Biochemist: The target is a carboxyltransferase domain-containing protein, with this sequence: MQRARCYLLGESAVVLELEPPVTLASQKRIWRLTQRLSDMEGIAEVIPGMNNITVVLLEPENKALDAIERLQRWWEESEALEPESRHITIPVVYGGSAGPDLGVVAQHCGMRERDVVELHSSIDYVVWFLGFQPGFPYLGGLPERLATPRRGEPRLSVPAGSVGIGGSQTGIYPLATPGGWQLIGHTPLRLFDPTRDAPVLLAPGDTVRFVPQKEGVC

The starting minibinder is: MELSEVYEELSKALKEAKETGNEEKFIEVFDKYWKIANELGSEAAFFILEYFLNRFYMEVIKR

Computed backbone of the complex, before any changes:
């Protein structure tokens, strides 16, 4: 069993962090814990991450130590969440104005832009967790060859639907926002739509394949 | 670099920006830690930074 540690983060949050490696088994337990915590009173926000979970408290004063003890206990009690897995294809226009950093990624990785696109779109990724924005998927499975550091300075405006690489991760920005990931493409697919019965398209455990599309018409 | 320090400074700067409109302090703190996170390759720091960047945009810029 991976060791876990809990600690304070700033004045209002508590973190549970697992030692490496990141595994599907540990992520499934994080999924369960996230689900349990999201329904609890006194919690402002639950932010699942890669081998970690951050819990933002509504009333942090002297409750942080109690929260640490409870978080550790809940982790030890957590069973894996076994979600129903779906396979979702996501159409992507790569490069050009849709993916302004594709050249940067290609140069960093020592391959042609078309090779980046071919490799990136050849993988069935797994949704490890959703976070950051409603519906933002942190996908597992990015080949190490494609790992690229974040931009030196984030963009102030990343279009909704932008597909990016940040470090060893890939994902899609559901909403327009500032962001520091390298943008390699764009999808017209709406990952978050509050008018749907299920507003968030992707869920942890889903598999995702990116499908290159030809650029649009004039 | 201590992750609790990153969180605390960004949280304080965000609160100040929300209350007074002083966006420049948040940007200064954010840029400092973004540069350090890039130099260290710290995914944990990036997660905190990206969390606060989104909050700054949603709660201060777009409010």
């Amino acid at each position: 069993m991976q060791r876990a540690r809990c600690y304070l983060l700033g004045e209002s949050a508590v973190v549970l962090e697992l030692e490496p490696p990141v595994t599907l088994a540990s992520q499934k337990r994080i999924w369960r814990l996230t689900q349990r915590l999201s329904d609890m009173e006194g919690i402002a926000e639950v932010i699942p991450g890669m081998n970690n979970i951050t819990v933002v408290l509504l009333e942090p004063e002297n409750k942080a130590l109690d929260a640490i003890e409870r978080l550790q206990r809940w982790w030890e009690e957590s069973e894996a969440l076994e979600p129903e897995s779906r396979h979702i294809t996501i159409p992507v226009v790569y490069g050009g104005s849709a993916g302004p950093d594709l050249g940067v990624v290609a140069q960093h990785c020592g391959m042609r832009e078309r090779d980046v696109v071919e490799l990136h779109s050849s993988i069935d990724y797994v949704v490890w967790f959703l976070g950051f924005q409603p519906g933002f998927p942190y996908l597992g499975g990015l080949p190490e060859r494609l790992a690229t550091p974040r931009r030196g300075e984030p963009r102030l405006s990343v279009p909704a639907g932008s597909v990016g690489i940040g470090g060893s991760q890939t994902g899609i920005y559901p909403l327009a926002t500032p962001g520091g990931w390298q943008l390699i493409g764009h999808t017209p697919l709406r990952l978050f739509d509050p008018t749907r019965d299920a507003p968030v398209l992707l869920a942890p455990g889903d598999t995702v394949r990116f499908v290159p599309q030809k650029e649009g018409v004039c | 670099m201590e992750l609790s320090e990153v969180y605390e400074e960004l949280s304080k700067a965000l609160k100040e920006a929300k209350e007074t409109g002083n966006e420049e302090k948040f940007i200064e703190v954010f840029d400092k830690y973004w540069k350090i996170a890039n130099e260290l390759g710290s995914e944990a720091a990036f997660f905190i930074l990206e969390y606060f960047l989104n909050r700054f945009y949603m709660e201060v810029i777009k409010r």

All structures and binding changes here come from a computational model, not from measurement.

In the first trial, does F46Y+F47Y+L53A make the binder bind better?

Structural biologist: No, it is predicted to bind worse. In the binder's third helix, F46 lies against target R150, F47 against G49, F129 and Y138, and L53 against P154 and P178. The variant has no reliable pose. Added hydroxyls and a shortened leucine could each disturb that packing.

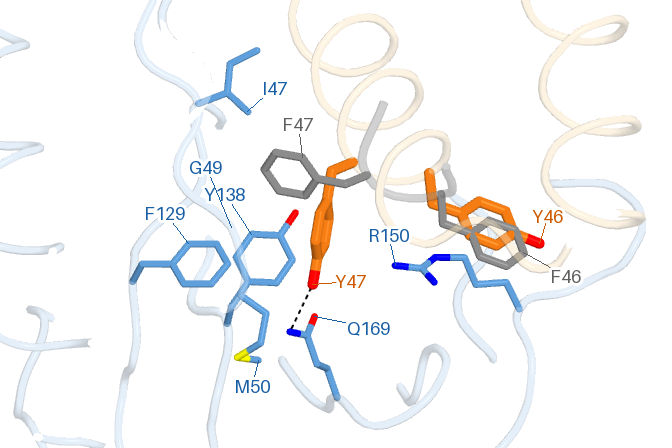
F47Y and F46Y near target F129, Y138 and R150, with old side chains gray, new ones orange and target residues blue. Only one of the repeated predictions is pictured each time, with dashes for its possible hydrogen bonds; the text goes by what most predictions agree on, which may be fewer bonds.

Biochemist: Tell me whether S4N+F47W+E50M affects binding.

Structural biologist: It seems to: predicted binding weakens, and the placement becomes uncertain. Binder S4, in the first helix, only grazes the target. Likelier causes are crowding at 47 or losing the salt bridge from binder E50 to target R150.

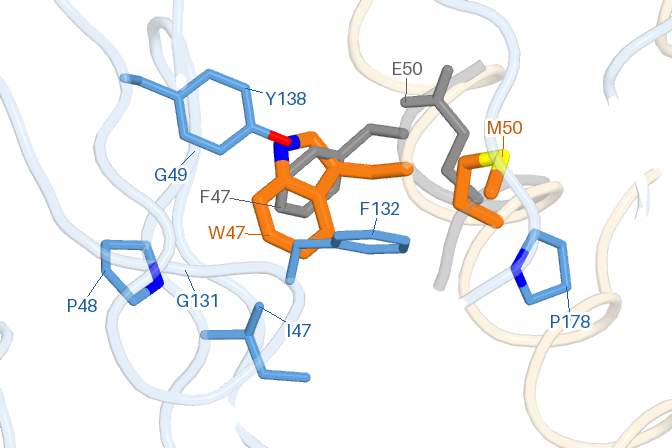
F47W and E50M with target G49, F132 and Y138.

Biochemist: Is E8P+E43D+L53V a poorer binder than the parent sequence?

Structural biologist: Yes, poorer in the model, with no dependable pose. Binder E8 rests on target G10, and E43 pairs with target R150. Proline may disrupt the first helix, while aspartate and valine shorten the reach of the third.

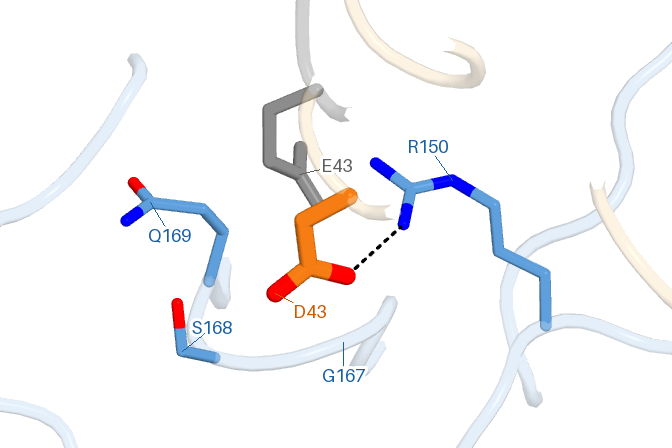
E43D with target R150 and S168.

Biochemist: Would swapping to N38Y+F46A improve our hit?

Structural biologist: No, it is a predicted setback, without a convincing complex. Binder N38, in the second helix, hydrogen-bonds to the backbone of target R151. Tyrosine replaces that amide while alanine removes the ring lying on target R150, so I can't separate their effects.

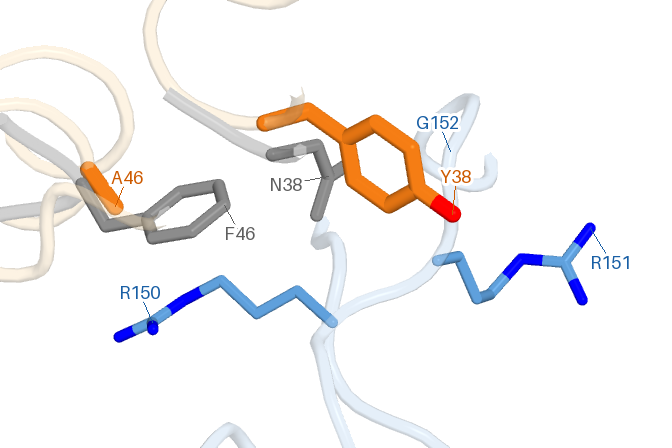
N38Y and F46A with target R150, R151 and G152.

Biochemist: Does F47Y+E50T make it bind better?

Structural biologist: No, computed binding drops and the pose is unresolved. Threonine cannot keep binder E50's salt bridge to target R150, and tyrosine brings a polar group into F47's largely aromatic surroundings. Either could hurt.

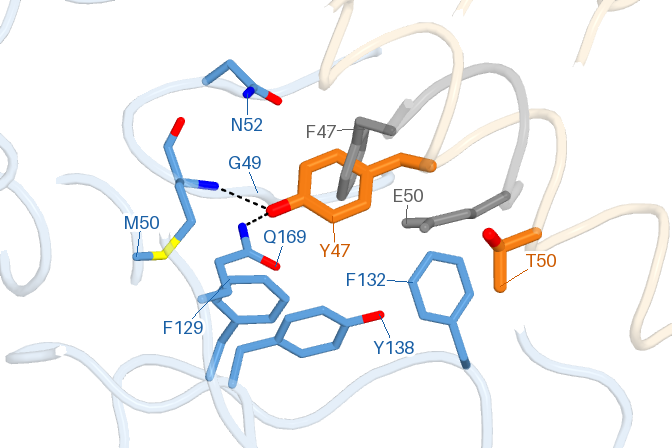
F47Y and E50T with target G49, F129, F132 and Y138.

Biochemist: Does F46D+N54S affect binding?

Structural biologist: It seems to: modelled binding weakens, with no clear docking position. Binder N54, in the third helix, hydrogen-bonds to target T177 and the backbone of F132, and serine may be too short for that. An acid at 46 might suit target R150, but it sacrifices the ring's packing.

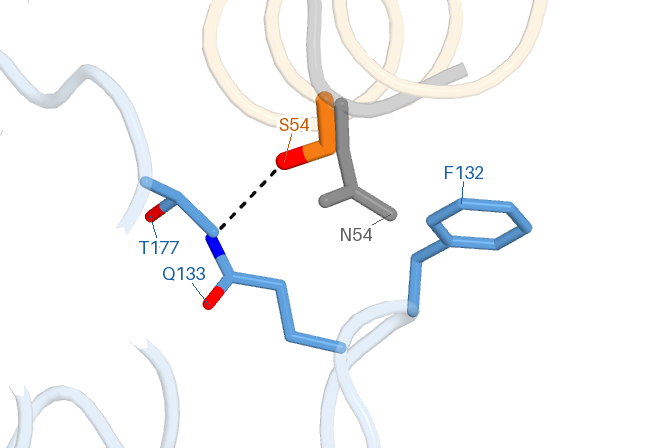
N54S with target F132, Q133 and T177.

Biochemist: Is Y7H+E8D a poorer binder than the parent sequence?

Structural biologist: No, it is predicted to be equivalent. In the binder's first helix, histidine lies on target L9 as tyrosine does, while D8 only brushes target G10. That glutamate's packing appears dispensable.

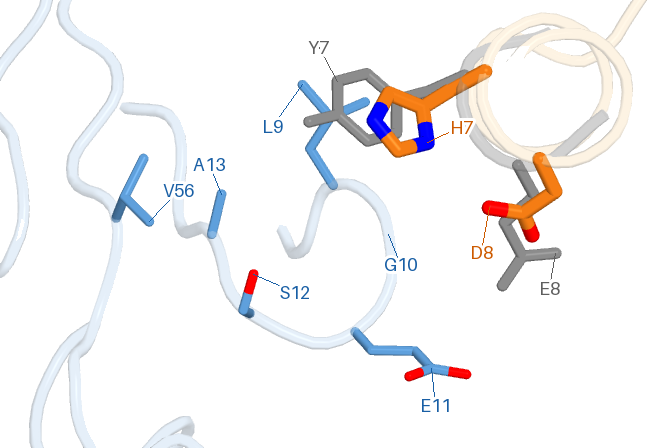
Y7H and E8D with target L9, G10 and E11.

Biochemist: Would S4G+E8S+Y51A improve our hit?

Structural biologist: No, the model calls it a lateral change. Binder position 4 stays marginal, and S8 loses steady contact. In the third helix, Y51 hydrogen-bonds to target E45 and packs against E45 and I47, whereas alanine just skims target F132. Surprisingly, those tyrosine contacts seem to add little.

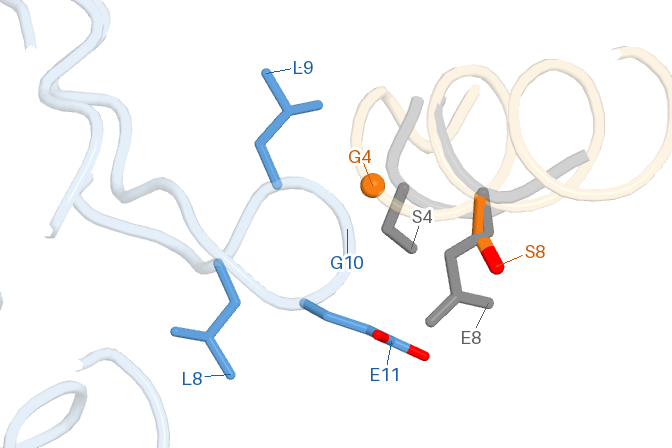
S4G and E8S with target L8, L9, G10 and E11.

Biochemist: Does E8N+E43D+F46Q make it bind better?

Structural biologist: No, it is expected to bind worse, and no trustworthy pose emerges. Since binder position 8 tolerates aspartate and serine, I suspect the shorter acid at 43 or the missing ring at 46. Both parent residues engage target R150.

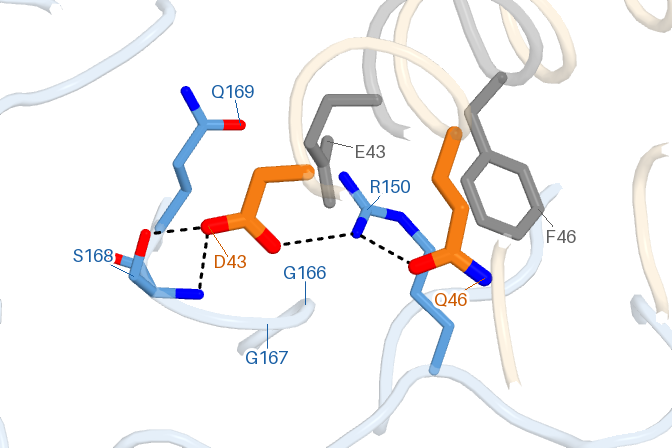
E43D and F46Q with target R150, G167 and S168.

Biochemist: Tell me whether W34E+I48M affects binding.

Structural biologist: It seems to: predicted binding weakens, and the model cannot place the binder reliably. W34, in the binder's second helix, packs against target R150, P154 and G180 and hydrogen-bonds to the backbone of R151 and G152. Glutamate probably cannot replace that broad ring, though changing binder I48, which touches target L9, may contribute.

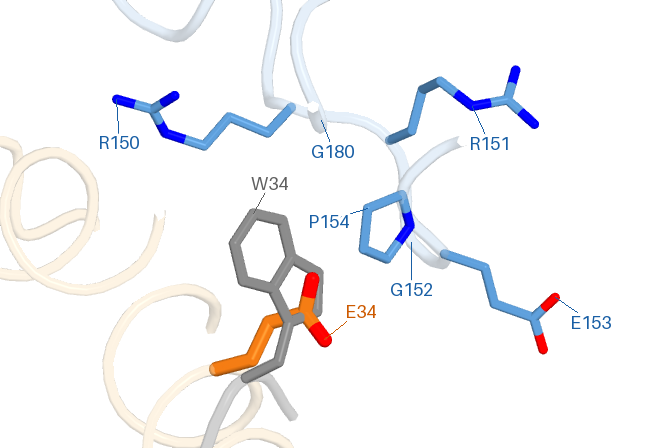
W34E with target R150, R151, G152, P154 and G180.

Biochemist: Is E8D+Y51F a poorer binder than the parent sequence?

Structural biologist: No, an equivalent one in the model. Binder D8 again grazes target G10, and F51 gives up the contacts with target E45 and I47. As with alanine, losing that hydrogen bond carries no evident cost.

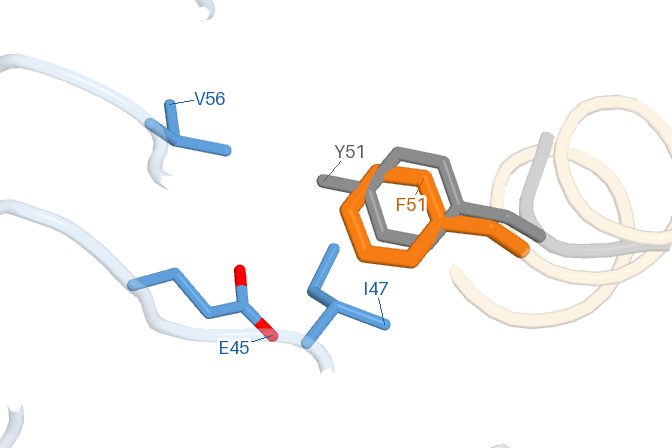
Y51F with target E45, I47 and V56.

Biochemist: Would Y7F+N54F improve our hit?

Structural biologist: Yes, it is a predicted improvement and becomes the parent sequence. Binder F7 keeps target L9 and adds A13. F54 trades asparagine's hydrogen bonds for packing against target F132, Q133, P134, L175 and T177, and binder E50 gains a hydrogen bond to target W181. Covering those loops with a hydrophobic ring plausibly helps, though neither mutation is tested alone.

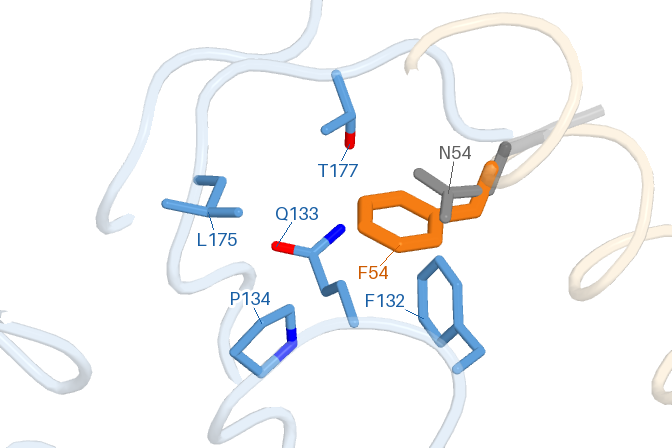
N54F with target F132, Q133, P134, L175 and T177.

Biochemist: Does F46W+F54I make it bind better?

Structural biologist: No, it is predicted to bind far worse. Binder W46 keeps target R150 and adds P149, but I54 retains only T177 from phenylalanine's patch. Binder E50 also stops packing on R150, and new contacts from binder E43 and Y51 don't compensate. Hydrophobicity alone may be insufficient at 54, although W46 could share the blame.

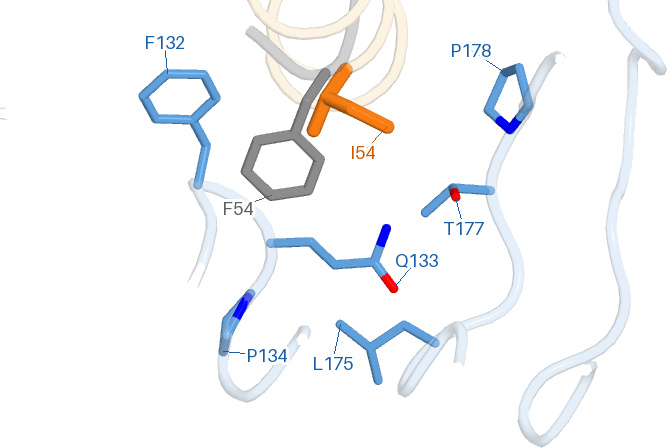
F54I with target F132, Q133, P134, L175 and T177.

Biochemist: Does N38Y+M58F affect binding?

Structural biologist: It seems to: computed binding improves, and both mutations join the parent sequence. Binder Y38 exchanges a backbone hydrogen bond for packing along target R150, R151 and G152. In the third helix, M58 has no steady contact, whereas F58 reaches target Q133, L175 and T177. Binder S4 gains a hydrogen bond to target G10's backbone, while S4, E50 and F54 each lose some packing. The added ring surface may outweigh that, and N38Y's earlier setback may owe more to F46A.

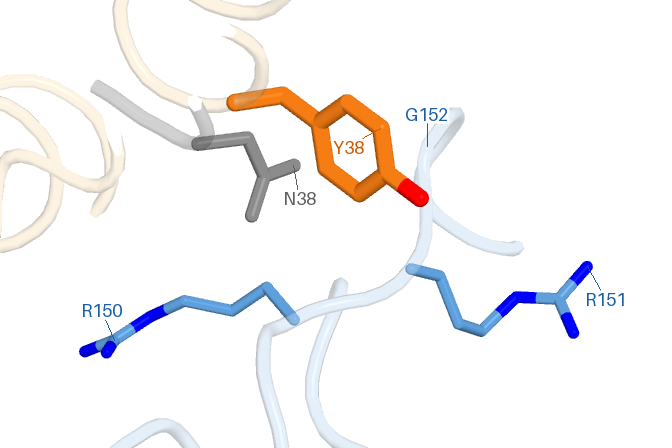
N38Y with target R150, R151 and G152.

Biochemist: Is E43I+Y57F a poorer binder than the parent sequence?

Structural biologist: Yes, far poorer by prediction, with no credible pose. Binder E43 pairs with target R150 and hydrogen-bonds to the backbone of S168. Y57, in the third helix, packs on target T177 and P178 and hydrogen-bonds to the backbone of A176. Both mutations remove polar groups that may anchor this helix.

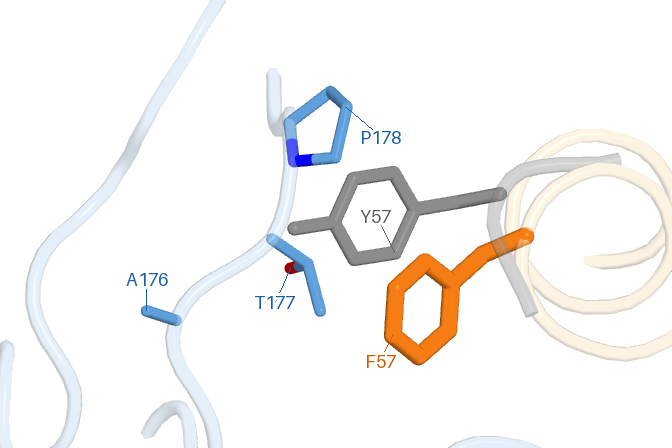
Y57F, laid onto the parent sequence's pose, with target A176, T177 and P178.

Biochemist: Would E50W+F58Y improve our hit?

Structural biologist: No, it is a large predicted setback, and the binding mode is uncertain. Tryptophan puts bulk in place of the binder carboxylate that holds target R150 and W181. That is my main suspect, but tyrosine also adds a hydroxyl where binder F58 meets target L175.

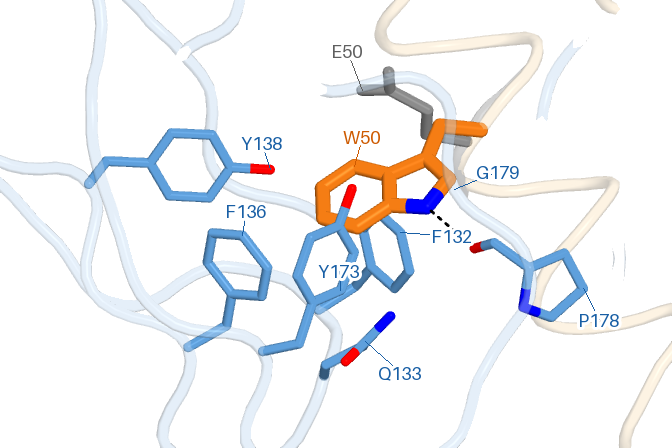
E50W with target F132, Y138 and P178.

Biochemist: Does F7W+I27K+S42D make it bind better?

Structural biologist: Yes, predicted binding goes up, making this the parent sequence. Binder W7 keeps target L9 and A13, extends to T54 and V56, and hydrogen-bonds to S12. Binder positions 27, in the second helix, and 42, in a loop, make no steady target contact before or after. The larger ring across these strands is the likeliest explanation, though indirect effects remain possible.

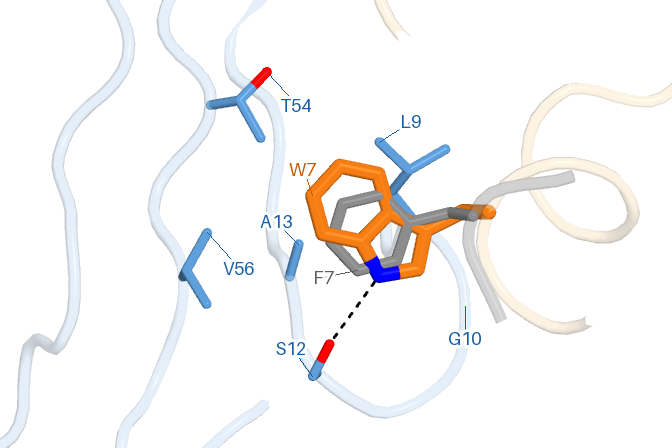
F7W with target L9, S12, A13, T54 and V56.

Biochemist: Tell me whether E8K+E50D affects binding.

Structural biologist: It doesn't appear to in the model, so the parent sequence stays. Binder K8 keeps contact with target E11, drops G10 and removes a clash of like charges. Binder D50 loses the hydrogen bond to target W181 but touches F132 and preserves the R150 salt bridge. The charge may be what counts at 50, though the two mutations could offset each other.

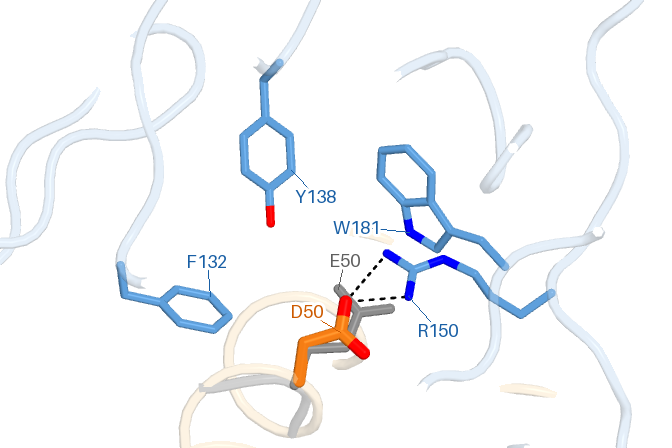
E50D with target F132, Y138, R150 and W181.

Biochemist: Which design is best overall?

Structural biologist: The one carrying Y7W+I27K+N38Y+S42D+N54F+M58F. It has a confidently modelled interface and is predicted to bind far better than the start.

Its sequence is: MELSEVWEELSKALKEAKETGNEEKFKEVFDKYWKIAYELGDEAAFFILEYFLFRFYFEVIKR

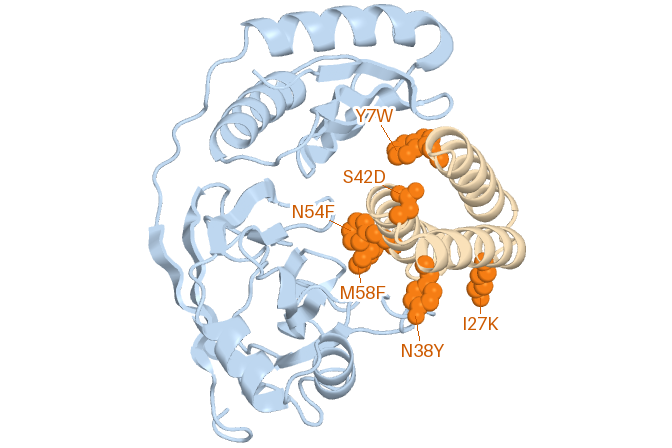
The final complex, with the target pale blue, the binder pale orange and side chains that differ from the start as orange spheres.

Biochemist: What does this target want from a binder?

Structural biologist: The predictions favor aromatic rings on several patches: binder W7 on the strands around target L9 and V56, W34 and Y38 along the R150 loop, and F54 and F58 across the loops bearing F132 and T177. They also favor keeping binder F46 against target R150, F47 against F129 and Y138, and L53 and Y57 against P178. Target R150 appears to want acidic partners, with glutamate at binder position 43 and either acid at 50.

Binder positions 4, 8 and 51 look permissive, though proline at 8 is suspect. The predictions argue against removing those acids, shrinking W34 or F54, or replacing F46 or F47, even with other aromatics. Because the mutations come in combinations, each single-position preference remains an inference.